The site on this HPr domain-containing protein asks an antibody to handle two kinds of chemistry at once. Its helices present nonpolar side chains mixed with arginine and lysine, while the adjoining loops carry aspartates and another lysine. A binder has to cover the greasy parts and still compensate any charge it pulls away from water.

The target sequence is: MRTKQVDIYQRYTPIPIAVLITAANCFDCDIYIDNGKSKVNVKNYDEMKKGLVTRNRNLLFYFDGKDEKAAEGRIEMLFQP

The starting Fv is: VH: QVQLQESGPGLVKPSETLSLTCTVSGFSITGSEWHWVRQAPGKGLEWLGVIDAFGWQYYNTPFTSRLTISVDTSKNQFSLKLSSVTAADTAVYYCARLQGSYFLHWGQGTLVTVSS VL: EIVLTQSPDFQSVTPKEKVTITCRASQSIDYALHWYQQKPDQSPKLLIKHASDSVSGIPSRFSGSGSGTDFTLTINSLEAEDAATYYCQQTAELPYTFGQGTKLEIK

In silico complex, binder last:
């Protein structure tokens, strides 16, 4: 299992959840966010829509599976300025 | 039953632009990342680049100045343009869908010959 | 860029024998290594994903092993229909890369 903490306001414009969901669905590993209240499945639109209504600026991503290294790298690319 | 199908001219003159389209059926183009791979006759597989429906794209280093990949969501298609072609660009071109970090779905491939 | 080197380039094999093909990565790619089969005039076909994971519809005689830099594809009892070219592919980082291929022929 790999973890990555991301500041979602590091970019000038926040990334739409559809972009995150599409990228996450390219990988077999489990990908979820702990938003401080619950575990949010990044591959699930309804969970992402509900789970990202919090005011948490920093999100902790979890990657668990054989392609977790590739998934972490891909998600990191989305948040680089 | 996801299906990918390449289409476009099979013959391109040197210095002109190679242009191909991949038509996706059985799956929405907004739901994945879409790749181009080519294979020169008798040679191995060469990865060209990737696009998603939201504007993210990444090209293999030798092609950054000549390659453009684009998406048309209304037609459920993505396309490849490779400018300033030479005989070295003669190859079978495949479109593919990324899933689980691997390519499970491929088009049948289309041969493009660069010749005067 | 990650270079994948396959061995051997070519192998002529008798039916029912065990075949091994190796793929070596220029740096660690963890489990991000996939194996494809390609027959003449056909698209590549996925055989093994994530180094050793089975793919639905692929005969059980195909197996994969390894992690990090050294990977092996094994065909436990070769059949005539297995005559093809085999490629490894890494997806640990962009740009994605393929091995140079291993051609298997039947004696």
């Amino acid at each position: 299992m790999r973890t990555k903490q991301v500041d979602i306001y590091q970019r000038y414009t926040p990334i739409p959840i559809a972009v995150l969901i599409t990228a996450a669905n390219c990988f077999d590993c489990d990908i979820y966010i702990d938003n401080g209240k619950s575990k949010v499945n990044v591959k699930n639109y309804d969970e992402m829509k509900k789970g990202l209504v919090t005011r948490n600026r920093n999100l902790l991503f979890y990657f668990d599976g054989k392609d977790e290294k590739a998934a972490e790298g891909r998600i990191e690319m989305l948040f680089q300025p | 039953q996801v299906q990918l199908q390449e289409s476009g001219p099979g013959l391109v003159k040197p210095s002109e632009t190679l242009s191909l389209t991949c038509t996706v059926s059985g799956f929405s183009i907004t739901g994945s990342e879409w790749h181009w791979v080519r294979q020169a006759p008798g040679k191995g597989l060469e990865w060209l680049g990737v696009i998603d429906a939201f504007g993210w794209q990444y090209y293999n280093t030798p092609f950054t100045s000549r390659l453009t990949i684009s998406v048309d969501t209304s037609k459920n298609q993505f396309s490849l343009k490779l400018s300033s072609v030479t005989a070295a660009d003669t190859a079978v071109y495949y479109c593919a869908r990324l899933q689980g970090s691997y390519f499970l779905h491929w088009g049948q491939g289309t041969l493009v010959t660069v010749s005067s | 860029e990650i270079v994948l080197t396959q061995s051997p380039d070519f192998q002529s094999v008798t039916p029912k024998e065990k075949v091994t093909i190796t793929c070596r990565a220029s740096q660690s790619i963890d489990y991000a290594l996939h194996w494809y089969q390609q027959k003449p005039d056909q698209s590549p076909k996925l055989l093994i994903k994530h180094a050793s994971d089975s793919v639905s519809g692929i005969p059980s005689r195909f197996s994969g092993s390894g992690s990090g830099t050294d990977f092996t594809l094994t065909i436990n009892s070769l059949e005539a229909e297995d005559a093809a070219t085999y490629y490894c592919q890494q997806t640990a980082e962009l740009p994605y890369t393929f091995g140079q291929g291993t051609k298997l022929e039947i004696k």

All structures and outcomes here reflect how a predictive model sees the interface, and none is an experimental measurement. Numbering runs sequentially along each chain. Binder residues are marked VH or VL, and unmarked residues belong to the target. Each trial is compared with the parent sequence, meaning the best design up to that point.

Trial 1 combines VH E33→D with VL K49→V. The CDR-H1 glutamate rests against C26 and forms a salt bridge with R74, while the framework lysine pairs with D28. Together, the mutations are predicted to be strongly unfavorable for binding. No reliable pose emerges. Aspartate may be too short to reach R74, and valine cannot form a salt bridge, but the blame cannot be divided between them.

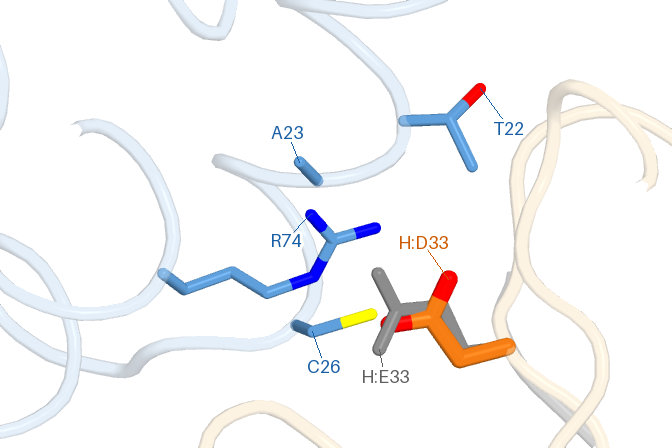
VH E33→D is overlaid on the parent pose near T22, A23, C26 and R74, with the old side chain gray, the new one orange and target residues blue. In every panel, a dashed line is a polar contact in that particular model; the discussion ignores those that don't recur across predictions.

Trial 2 makes VH W56→E in CDR-H2, where the tryptophan lies against R74. With this mutation, the Fv is expected to bind the target far less readily, and it cannot be placed with confidence. Glutamate beside arginine looks attractive on paper, but a possible charge pair apparently cannot replace a broad aromatic surface.

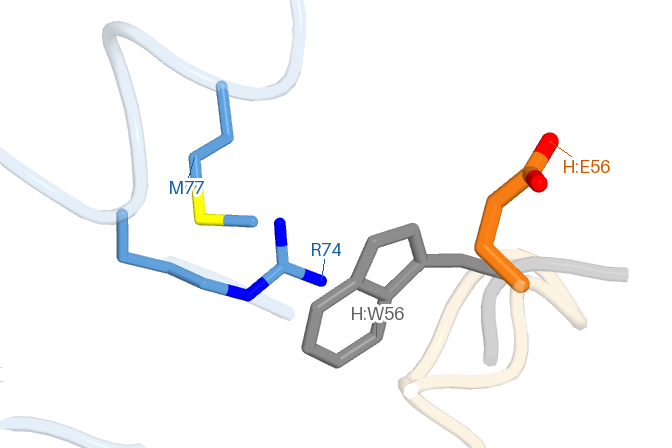
VH W56→E is overlaid on the parent pose beside R74 and M77.

Trial 3 tests VH S101→A in CDR-H3. The serine shares a backbone-to-backbone hydrogen bond with C26, contacts F27 and hydrogen-bonds to D67. The mutation is computed to be binding-neutral, so the parent sequence stays. Alanine keeps the backbone bond and the F27 contact but loses the bond to D67, which suggests that the hydroxyl adds little.

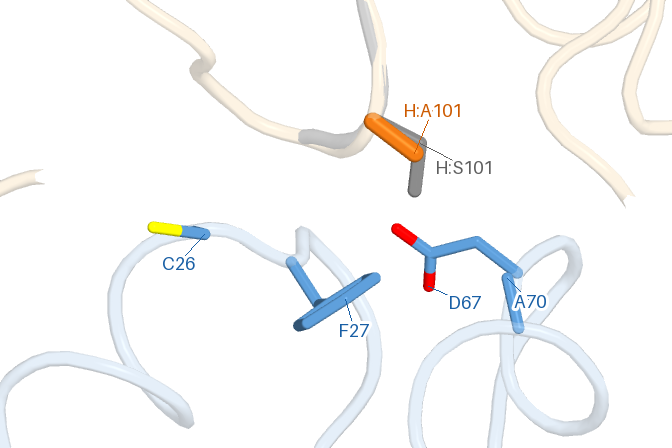
VH S101→A is shown with C26, F27, D67 and A70.

Trial 4 is VH G31→N, at a CDR-H1 position that only grazes T22. Carrying it, the Fv is predicted to bind much like the parent sequence. Asparagine also just brushes T22, so its amide seems to find no useful partner.

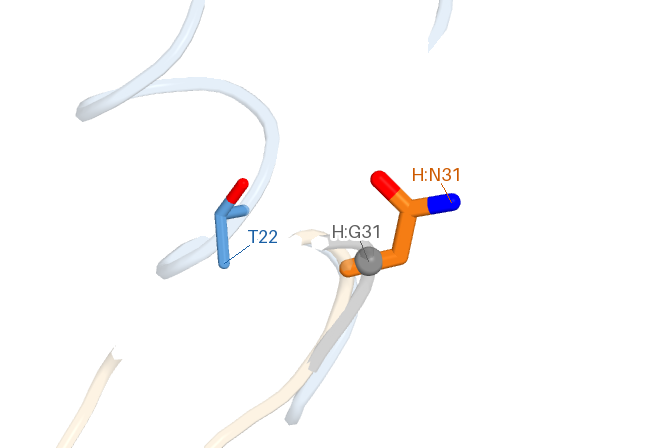
VH G31→N is shown near T22.

Trial 5 changes the neighbor, VH T30→S, where the threonine has a hydrogen bond to T22 involving the backbone. The variant's modelled affinity is maintained. Serine preserves that bond, so the threonine methyl looks dispensable. VH W56 also picks up a contact with M77, without evident benefit.

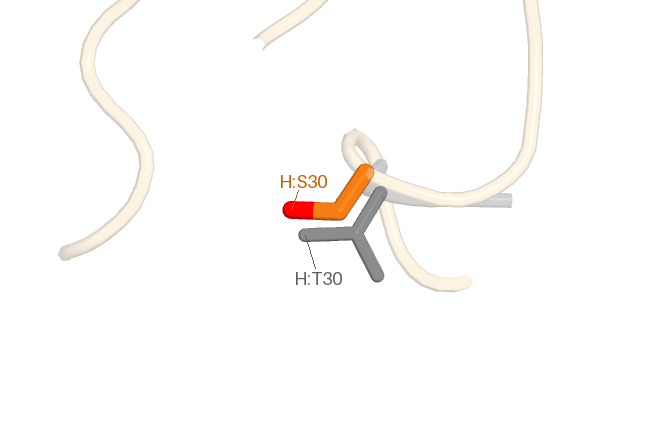
VH T30→S is shown with no target residue close enough to draw.

Trial 6 introduces VH G100→Y in CDR-H3, where the glycine backbone hydrogen-bonds to the backbone of C26. The mutation is predicted to be unfavorable for binding. The backbone bond survives, the new ring leans on D28 and VH S101 packs against D67, but VH Y102 loses its hydrogen bond to D28. Crowding a carboxylate while removing one of its polar partners is probably a poor trade.

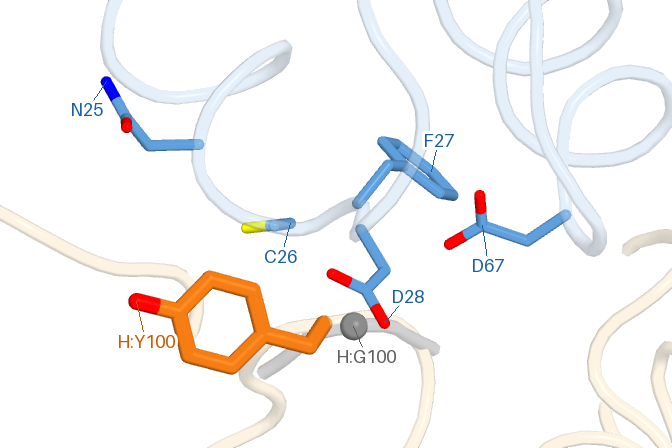
VH G100→Y is shown with N25, C26, F27, D28 and D67.

Trial 7 makes VL H50→Y in CDR-L2. The histidine hydrogen-bonds to D28 and sits against K66 and D67. With tyrosine there, the Fv is expected to bind less readily. The pose is too uncertain to read contacts from, though a longer side chain may simply fit badly among these charged loop residues.

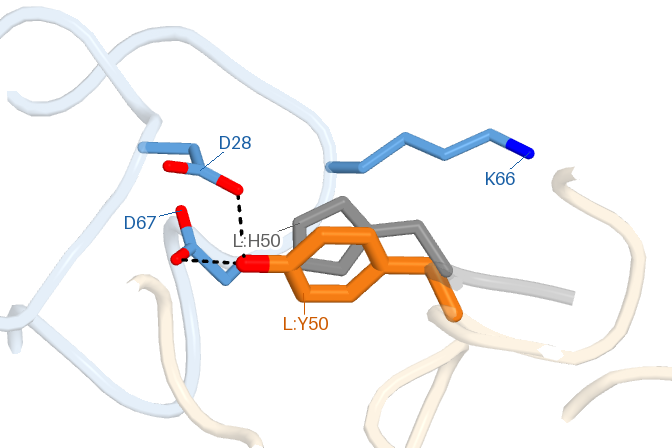
VL H50→Y is shown with D28, K66 and D67.

Trial 8 is VH S101→Y, replacing the serine that contacts C26, F27 and D67. The prediction is a large loss for binding, with no dependable pose. Since alanine is tolerated here, the ring's bulk is a likelier cause than the missing serine hydroxyl.

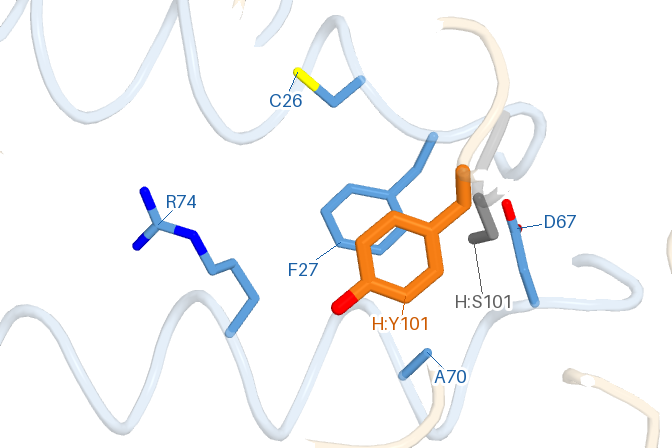
VH S101→Y is shown with C26, F27, D67, A70 and R74.

Trial 9 tests VL A92→Y in CDR-L3, where alanine scarcely reaches A70. In the model, this variant is about as good a binder as the parent sequence and does not replace it. The tyrosine settles against K69, so an added contact evidently need not bring an advantage.

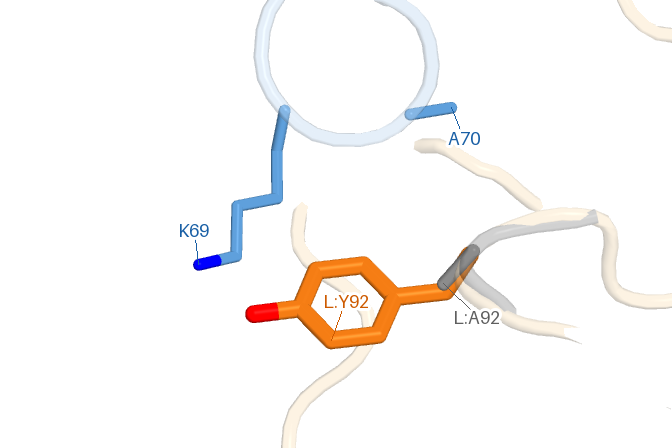
VL A92→Y is shown beside K69 and A70.

Trial 10 makes VH W56→F, replacing the tryptophan that lies on R74. The variant's predicted affinity increases, and it becomes the parent sequence. Phenylalanine contacts M77 and L78 as well as R74. Elsewhere, VH D52 meets T22 and VL H50 gains a backbone hydrogen bond with K66, while VH T30 and VH F54 lose their contacts with T22. The smaller, wholly nonpolar ring probably sits better on this helical patch than the indole does, while keeping the aromatic surface that glutamate lacks.

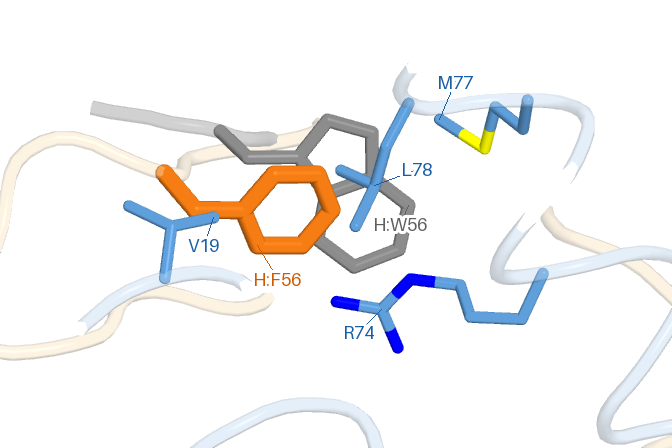
VH W56→F is shown with V19, R74, M77 and L78.

Trial 11 pairs VH S101→A with VL S28→I. The VH serine engages C26, F27 and D67, whereas the VL serine, in CDR-L1, only skims K69. The pair is computed to be neutral for binding and is not kept. Alanine again gives up the D67 bond while holding C26 and F27, and isoleucine stays at the fringe of K69. VH F54 regains T22, and VL H50 loses its backbone bond with K66. Neither serine side chain appears to contribute much.

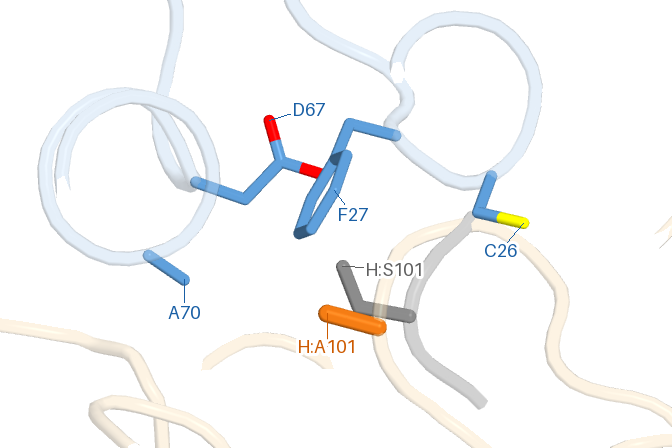
VH S101→A is shown among C26, F27, D67 and A70.

Trial 12 is VH L98→M, at a CDR-H3 leucine that touches C26. The Fv is expected to bind as before, and leucine stays. Methionine covers C26 too, although VH Y58 loses contact with M77. A nonpolar side chain of roughly this size seems sufficient.

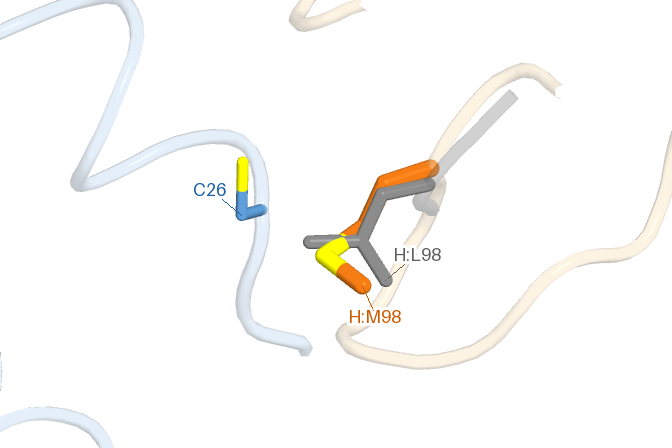
VH L98→M is shown next to C26.

Trial 13 combines VH Y58→F with VH S101→W. The CDR-H2 tyrosine rests on M77, and the serine contacts C26, F27 and D67. The combination is a large predicted loss for binding, and no trustworthy pose results. Tryptophan is the natural suspect, given how tyrosine fares at the same position, but VH Y58→F is never tested alone and cannot be cleared.

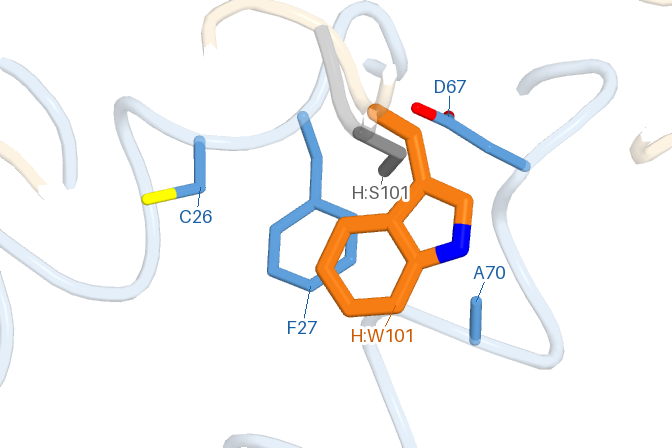
VH S101→W is shown with C26, F27, D67 and A70.

Trial 14 makes VL A92→V, at the alanine lying just within reach of A70. Carrying it, the Fv is predicted to be a stronger binder than the parent sequence, and the mutation is kept. Valine packs against K69, and VL Y96 gains a hydrogen bond to R74. Tyrosine also reaches K69 without helping, so that contact alone is no explanation. The compact, branched valine may seat CDR-L3 in a way that favors the new bond.

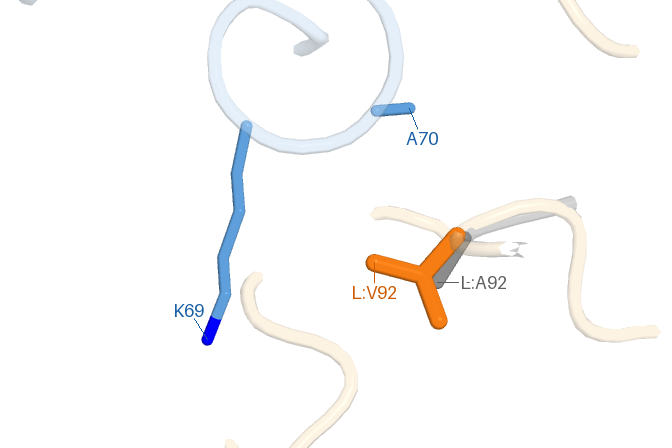
VL A92→V is shown beside K69 and A70.

Trial 15 combines VH D52→S in CDR-H2 with VL A32→V in CDR-L1. In the current parent sequence, the aspartate only brushes V19 and T22, and the alanine hardly meets A70. The variant's computed affinity increases, and both mutations are carried forward. VH S52 stays marginal to T22, while VL V32 fits against D67 and A70. VL V92 now reaches A70 too, VH S101 shifts its packing from F27 to D67, and VH Y102 loses its hydrogen bond to D28. Better filling around A70 is a plausible reason, as is removing a charge near V19, but the trial does not separate them.

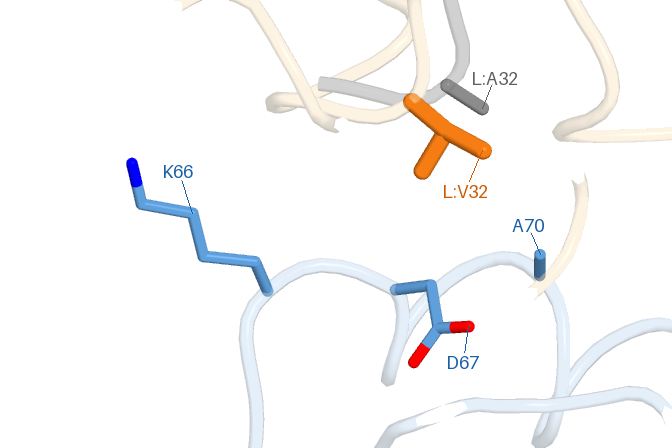
VL A32→V is shown with K66, D67 and A70.

The best design overall carries VH D52→S, VH W56→F, VL A32→V and VL A92→V. It is predicted to bind far better than the starting Fv, and its interface is modelled with confidence.

Its sequence is: VH: QVQLQESGPGLVKPSETLSLTCTVSGFSITGSEWHWVRQAPGKGLEWLGVISAFGFQYYNTPFTSRLTISVDTSKNQFSLKLSSVTAADTAVYYCARLQGSYFLHWGQGTLVTVSS VL: EIVLTQSPDFQSVTPKEKVTITCRASQSIDYVLHWYQQKPDQSPKLLIKHASDSVSGIPSRFSGSGSGTDFTLTINSLEAEDAATYYCQQTVELPYTFGQGTKLEIK

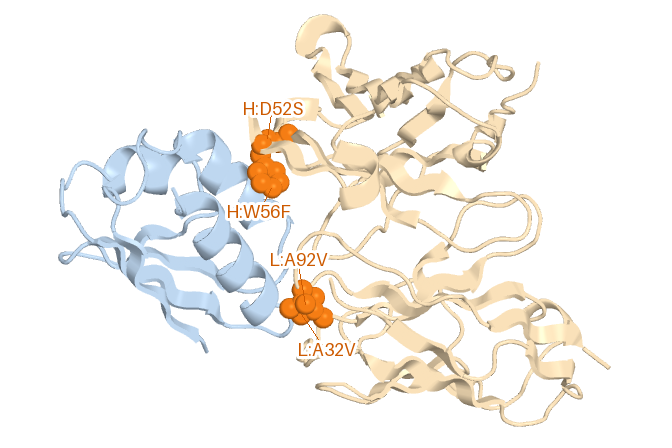
The whole final complex is shown with the target pale blue, the binder pale orange and the side chains that differ from the start as orange spheres.

Against this target, the predictions favor aromatic and aliphatic cover on the helices: VH F54 on A18, VH F56 across R74, M77 and L78, and VH Y58 and VL L94 on M77. Compact valines at VL 32 and VL 92 fill in around A70. Charged target residues have polar partners in the best model, with VH E33 and VL Y96 serving R74, and VL S52 and VL D53 serving K66. Histidine is preferred to tyrosine at VL 50, among D28, K66 and D67.

Around C26, the predictions favor leucine or methionine at VH 98 and small residues at the two positions that bond to its backbone: glycine at VH 100, and serine or alanine at VH 101. They argue against large rings at either of those positions, against glutamate at VH 56, and against shortening VH E33 while also removing the charge of VL K49.